Interviewer: A leucine on a loop of the target, a DUF4426 domain-containing protein from Zooshikella, is surrounded by side chains from our nanobody.

The target reads: MFKHPNLLKTHITSQEYSVSSKFLQVFTITTLMLFGSLNTYAEENNSKTQGDYTVHYSAFPSTFLKPEIAKRYSIPRSGTTGVINISVQQKQSTGSQAVSAKVSGSAVNLLQQKNSLAFSEVKEQNAIYYLATFPYSNEEILHFNISVTTNDSTSPISVKFTKKFYKD

The starting nanobody reads: QVKLEESGGGLVQAGGSLRLSCAASGRTSSIPTTGWFRQTPGKERELVAAITSREGYTHYADSVKGRFTISRDNAKSTVYLQMNSLKPEDTAVYYCAALDEDTYDYYWGPGTQVTVSS

Here is the predicted structure of the unmutated complex.
Amino acid sequence: MFKHPNLLKTHITSQEYSVSSKFLQVFTITTLMLFGSLNTYAEENNSKTQGDYTVHYSAFPSTFLKPEIAKRYSIPRSGTTGVINISVQQKQSTGSQAVSAKVSGSAVNLLQQKNSLAFSEVKEQNAIYYLATFPYSNEEILHFNISVTTNDSTSPISVKFTKKFYKD
Amino acid sequence: QVKLEESGGGLVQAGGSLRLSCAASGRTSSIPTTGWFRQTPGKERELVAAITSREGYTHYADSVKGRFTISRDNAKSTVYLQMNSLKPEDTAVYYCAALDEDTYDYYWGPGTQVTVSS
Repeated sequence: MFKHPNLLKTHITSQEYSVSSKFLQVFTITTLMLFGSLNTYAEENNSKTQGDYTVHYSAFPSTFLKPEIAKRYSIPRSGTTGVINISVQQKQSTGSQAVSAKVSGSAVNLLQQKNSLAFSEVKEQNAIYYLATFPYSNEEILHFNISVTTNDSTSPISVKFTKKFYKD
Repeated sequence: QVKLEESGGGLVQAGGSLRLSCAASGRTSSIPTTGWFRQTPGKERELVAAITSREGYTHYADSVKGRFTISRDNAKSTVYLQMNSLKPEDTAVYYCAALDEDTYDYYWGPGTQVTVSS
């Protein structure tokens, strides 16, 4: 009678890793719903991969946050304030891991008016987010230019995306 | 270098229509964010309409909403401005401008005159 449950758990760890990957995906989706609309998945590709790193990004009106969540992160809820969320995952031999990064960037409108984004790091359990706020007018189109530098690389990851915002 | 060339300007009666075209020459895999601006003498250029690259978001100045429609044909690397129900106050030089994706500076076409007579 072999008592080596570790070998079976190693094989089950492959299965539990798959379950943990699905659980991480569910956690990521839930977090995005707290910061943004479910339409984030319907609108476009919201990630960029470079080497072993994947940058997830979203931008949404601050009024999509529940009041208690906005208060927790010191985000003013208004019909003219948006939120951008950046997270970085590093590929591992099994799954991926949230990692710290230097995150900088700007939002530029059609009249070439530029706002620098001031990102704050937020750590929650197994997640690391970079949050910034930005002003917008009704029907404003903003071009986001984001630079992400991980501690293990000198080559920044450039994330560019465009979104149109509406005043609530 | 990408070059922009406008066409379709001219003289038209009030209530008439014109279609402006902005053709990009040079090799591009996609049309960048492209805007139509207009300028009358002694005034700053006014953004009239824009269409974004991959997303296709559109923007219109309030003065042209419901009368002007911006569109694109990626196969022809061309952006169009359909101008309906033209008014004398629409008289201007119309410039096509494409947004540089790295610097966010506009590349400008030479402009085309639109004149709307009473």

Numbering runs sequentially along each chain, with no antibody scheme. What does the site look like?

Designer: That leucine is the target's L110. Beside it lie strands carrying V108, I141, H143, N145 and T162, along with the charged E139, K160 and K164. The binder meets them with CDR2, CDR3, a little of CDR1 and some framework. All structures and outcomes here are model predictions, and experiments might show different effects on binding. Each step is compared with the incumbent, the best design so far.

Interviewer: The binder's E55, in CDR2, rests against target T162. What does E55->S do?

Designer: It ranks worse than the start. Serine hardly reaches T162, so the length of glutamate's side chain is probably useful here.

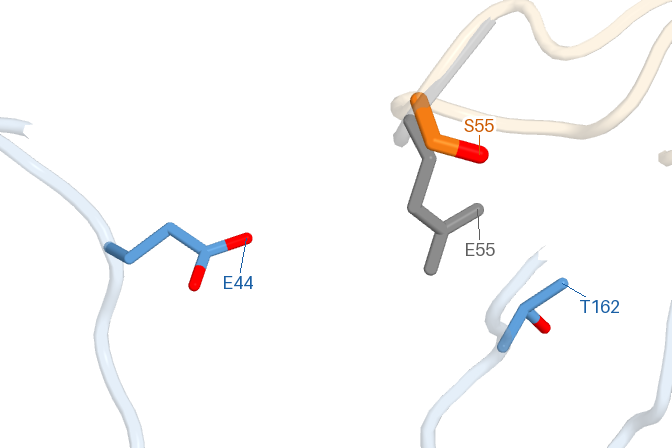
E55->S near target E44 and T162, with the old side chain gray, the new one orange and target residues blue. In every panel, a dashed line is a polar contact in that particular model; only those that persist from model to model count as bonds in the text.

Interviewer: Binder Y57, in CDR2, lies across target I141, T162, K163 and K164. Binder Y104, in CDR3, covers V108, H143 and N145, and its backbone hydrogen-bonds to Q112. What about Y57->I/Y104->F?

Designer: The pair is expected to be a weaker binder. F104 keeps the tyrosine's contacts, while I57 holds only I141 and K164. That points toward position 57, though the changes aren't tested separately.

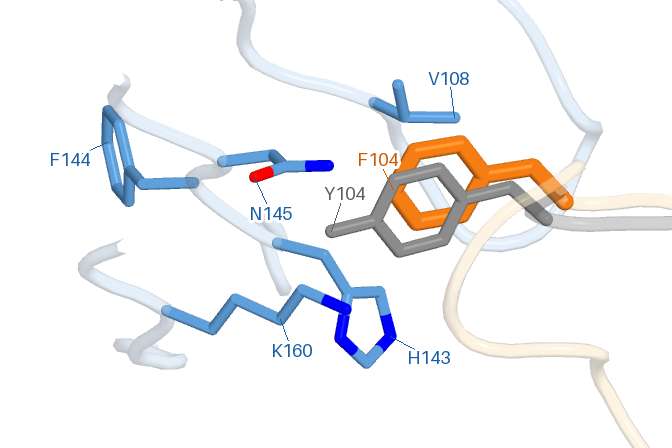
Y104->F among target V108, H143, F144, N145 and K160.

Interviewer: And Y57->R alone, over that stretch from I141 to K164?

Designer: That ranks far worse, and the prediction settles on no reliable arrangement of the complex. There are no contacts to read, though a positive charge may sit badly near the target's lysines.

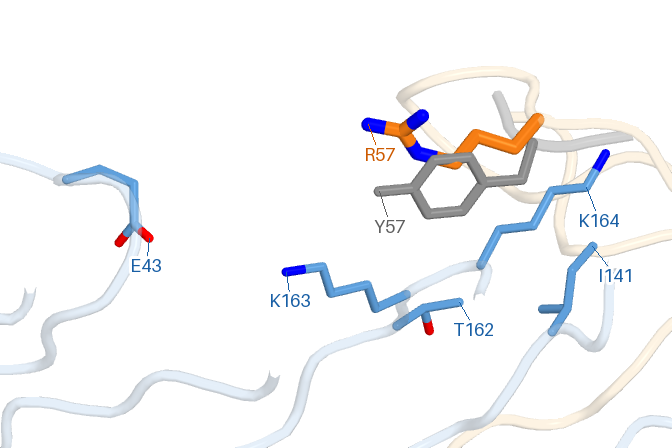
Y57->R with target E43, I141, T162, K163 and K164.

Interviewer: How does Y104->W fare in the tyrosine's place against V108, H143 and N145?

Designer: A weaker binder is expected. Tryptophan keeps the backbone bond to Q112 and still meets H143, but trades V108 and N145 for K160. Binder D102 also loses its salt bridge to K160, so the larger ring seems to disturb its neighbours.

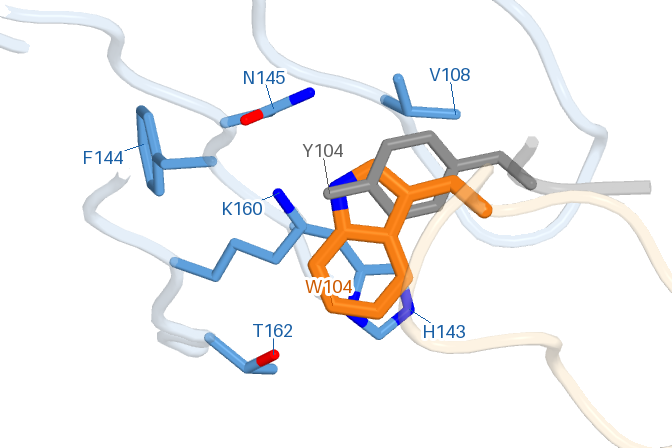
Y104->W beside target V108, H143, F144, N145, K160 and T162.

Interviewer: Y57->A removes the ring spanning I141 and T162 through K164. What follows?

Designer: It ranks far worse. Alanine only grazes I141. Binder H59 gains a hydrogen bond to the backbone of target E139, but that apparently cannot replace the broad surface tyrosine supplies.

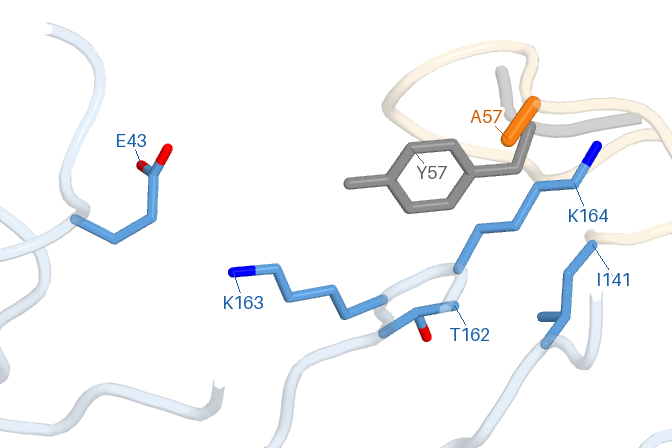
Y57->A with target E43, I141, T162, K163 and K164.

Interviewer: Binder S30, in CDR1, has no lasting contact with the target, and L99, in CDR3, leans on target H143. What comes of S30->I/L99->M?

Designer: This is expected to be a stronger binder, and it becomes the incumbent with both changes. I30 still makes no consistent contact, and M99 meets H143 as leucine did. The contacts don't explain the gain, and neither change can take the credit alone.

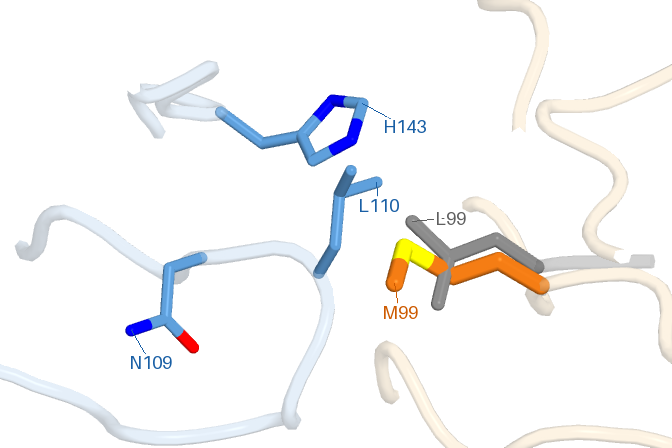
L99->M near target N109, L110 and H143.

Interviewer: On that background, Y104->H offers a different ring to V108, H143 and N145. How does it rank?

Designer: Far worse. Histidine still touches V108 and H143, but the N145 contact and the backbone bond to Q112 are gone. A smaller, more polar ring may be a poor partner for this partly nonpolar patch.

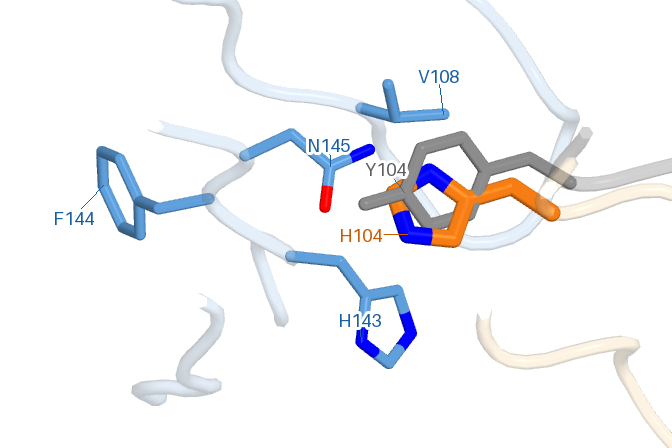
Y104->H among target V108, H143, F144 and N145.

Interviewer: Binder P32, in CDR1, makes no regular contact with the target. What happens with P32->V?

Designer: It ranks better and joins I30 and M99 in the incumbent. Valine sits against target H143, and the binder settles differently. Its T33 now hydrogen-bonds to H143 and touches L110, M99 moves from H143 to L110, and T52 lets go of T162. Replacing the rigid proline plausibly lets CDR1 fit around the histidine while more nonpolar surface gathers at L110.

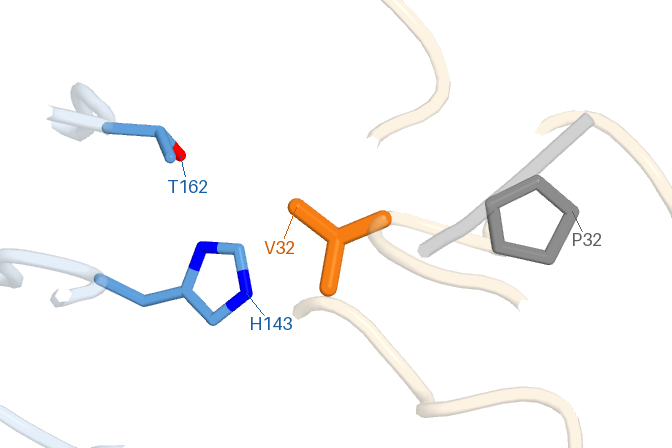
P32->V near target H143 and T162, with the old binder laid onto the new pose.

Interviewer: With V32 against H143, what does V32->I do?

Designer: It ranks about the same, so valine stays. Isoleucine also meets H143, the binder repositions, and its E101 makes a backbone hydrogen bond to target K160. Either branched hydrophobic side chain seems to serve.

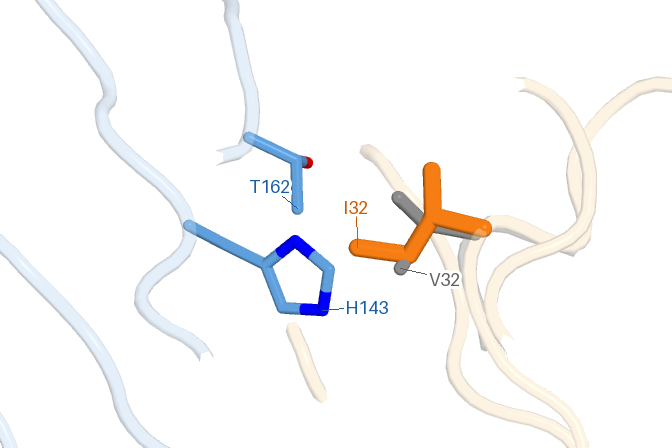
V32->I beside target H143 and T162.

Interviewer: Binder Y57 still covers I141, T162, K163 and K164. And Y57->K?

Designer: The lysine version is expected to be a weaker binder. The docking changes, and K57 merely brushes I141 and K164. A flexible, positive chain is probably a poor substitute for a flat ring on this lysine-bearing surface.

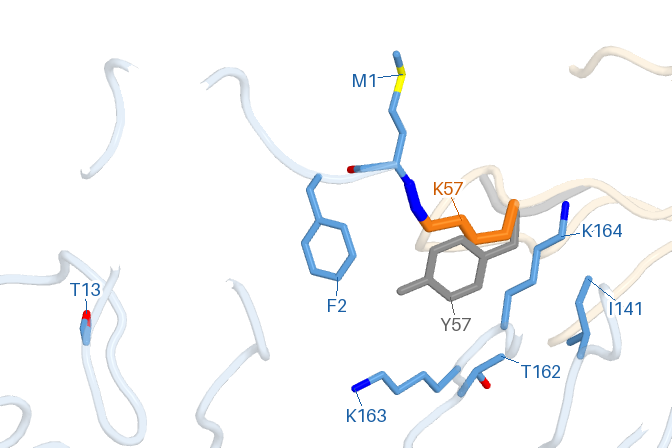
Y57->K with target M1, F2, T13, I141, T162, K163 and K164.

Interviewer: What about Y57->P over the same target residues?

Designer: It ranks worse than the incumbent. Proline keeps I141 and K164 but misses T162 and K163, and as the binder moves, its E55 comes away from T162 too. This compact ring appears to lack the reach.

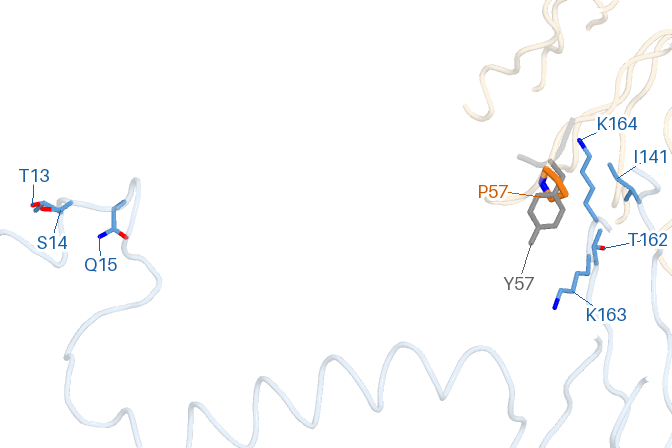
Y57->P with target T13, S14, Q15, I141, T162, K163 and K164.

Interviewer: Binder A50, in CDR2, touches target L110. Where does A50->W land?

Designer: It ranks far worse. Tryptophan touches L110 too, but the binder is displaced, and T33 exchanges its hydrogen bond to H143 for simple packing. I infer that the space around the leucine has little room for such bulk.

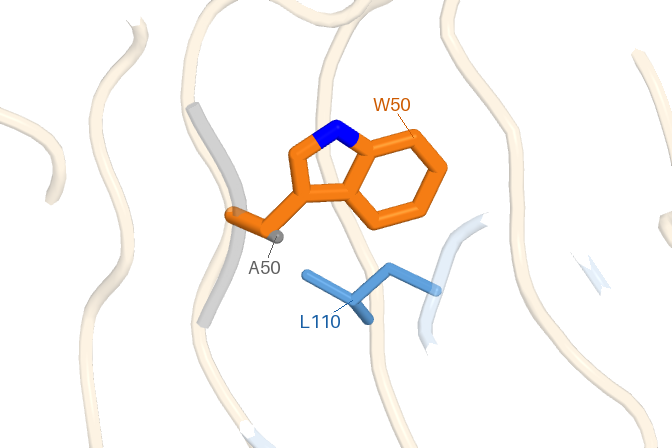
A50->W next to target L110.

Interviewer: Binder D102, in CDR3, forms a salt bridge with target K160. What is the effect of D102->N?

Designer: The ranking is essentially unchanged, and the incumbent keeps aspartate. The binder sits differently, with asparagine hydrogen-bonding to K160. A neutral polar partner seems sufficient for that lysine.

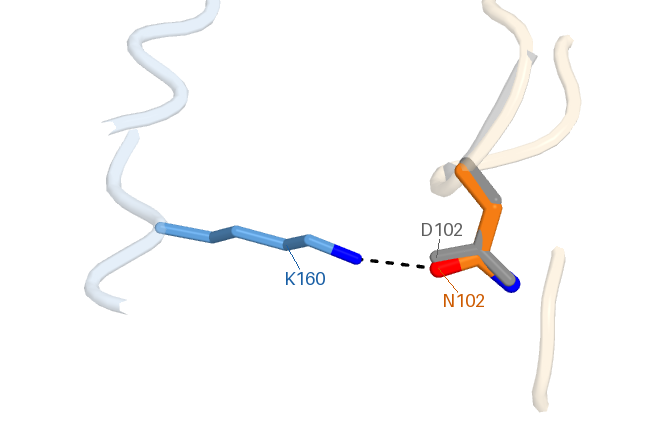
D102->N facing target K160.

Interviewer: Take V32->P/D102->E, where the valine meets H143 and the aspartate pairs with K160.

Designer: Together they are expected to make a weaker binder. Glutamate keeps the salt bridge, but proline loses H143. T33 and M99 leave L110 and go back to leaning on H143, without T33's hydrogen bond, while E55 gains a hydrogen bond to T162. This largely reverses the rearrangement seen with P32->V, so proline is the likely cause, though glutamate's effect isn't isolated.

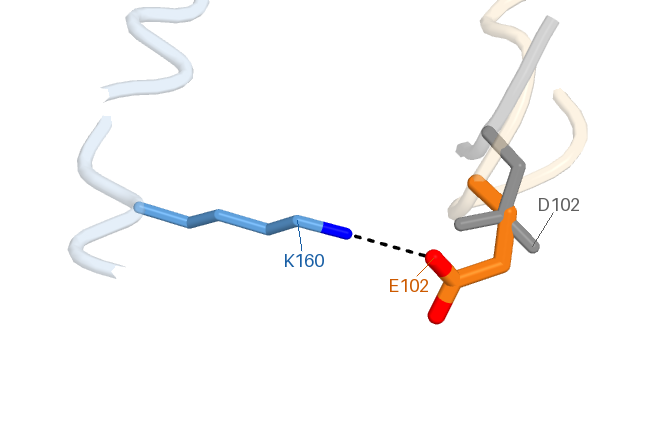
D102->E facing target K160.

Interviewer: Y57->V/Y104->A replaces both the ring over I141 and T162 through K164 and the ring over V108, H143 and N145. The result?

Designer: It ranks worse. V57 holds only I141 and K164, while A104 keeps V108 and the backbone bond to Q112. The binder reseats, so that E55 loses T162 and E101 gains contact with K160 and a backbone hydrogen bond to N145. Those additions may cushion the loss. The drop is milder than with Y104->H, so lost surface alone probably doesn't explain the histidine result.

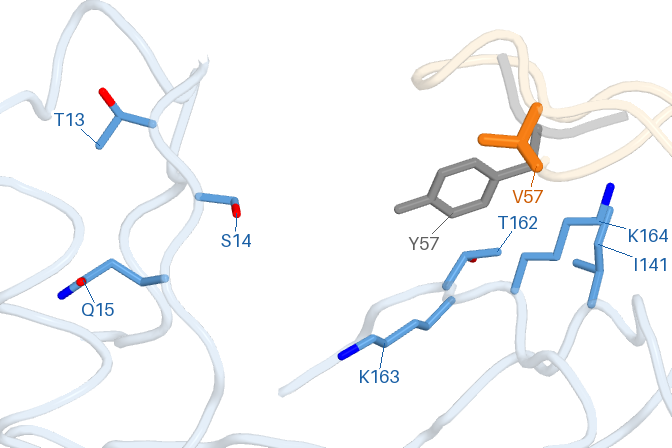
Y57->V with target T13, S14, Q15, I141, T162, K163 and K164.

Interviewer: And Y104->R, at the position that meets V108, H143, N145 and Q112?

Designer: Expect a far weaker binder, with no trustworthy placement on the target. Taken with histidine, it suggests that this spot, near target K160, tolerates polar, basic side chains poorly.

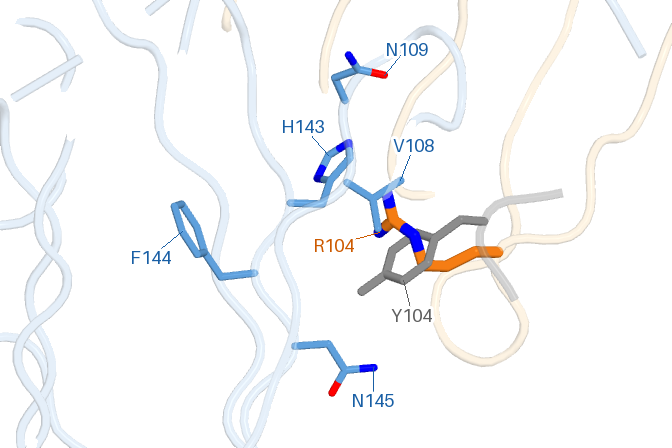
Y104->R laid onto the earlier design's pose, with target V108, N109, H143, F144 and N145.

Interviewer: Binder Y106, in CDR3, lies against target L110 and Q112 and hydrogen-bonds to the backbone of L110. Y57 still spans I141 and T162 through K164. What about Y57->L/Y106->S?

Designer: That combination ranks worse. In an altered pose, L57 retains only K163 and K164, and S106 hydrogen-bonds to Q112 but leaves L110. Both positions give up surface, and either could account for the drop.

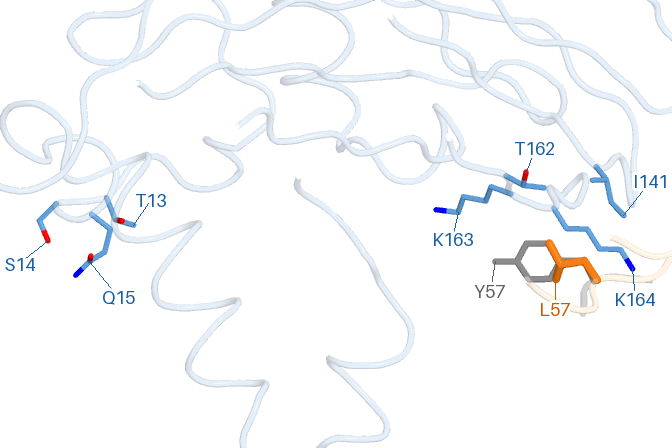
Y57->L with target T13, S14, Q15, I141, T162, K163 and K164.

Interviewer: Which design comes out best overall?

Designer: The one carrying S30->I/P32->V/L99->M. It ranks far better than the start, and its interface is predicted with confidence.

Its sequence is: QVKLEESGGGLVQAGGSLRLSCAASGRTSIIVTTGWFRQTPGKERELVAAITSREGYTHYADSVKGRFTISRDNAKSTVYLQMNSLKPEDTAVYYCAAMDEDTYDYYWGPGTQVTVSS

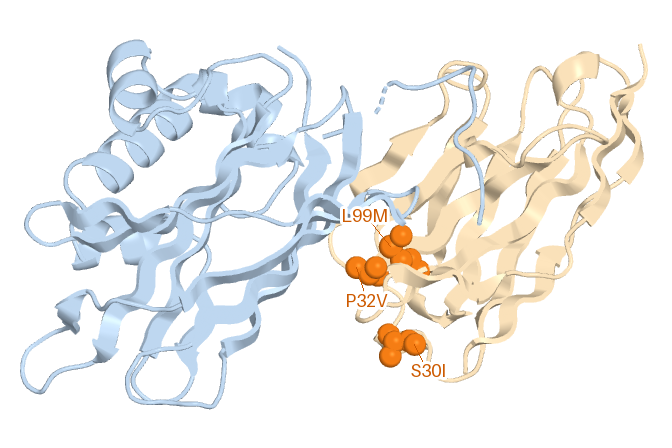
The whole final complex, with the target pale blue, the binder pale orange and the side chains that differ from the start as orange spheres.

Interviewer: So what does this target want from a binder?

Designer: The predictions favor a close-fitting, largely nonpolar surround for target L110, made from binder T33, L47, A50, H59, M99 and Y106, with position 50 kept small. At target H143, they favor valine or isoleucine at binder position 32, with T33 supplying a hydrogen bond. I30 comes along with M99, but its own contribution is unknown.

They also favor tyrosine at binder positions 57 and 104, the first spanning I141 and T162 through K164, the second covering V108, H143 and N145. Phenylalanine at 104 keeps those contacts but is never tested alone. Around these rings, binder E55 reaches T162, and aspartate or asparagine at 102 partners K160. The binder's K65 salt bridge to E139 and T58 backbone bond to K164 persist, though neither is tested.

The predictions argue against proline at 32, serine at 55, tryptophan at 50 or 104, small or positively charged residues at 57, and histidine or arginine at 104.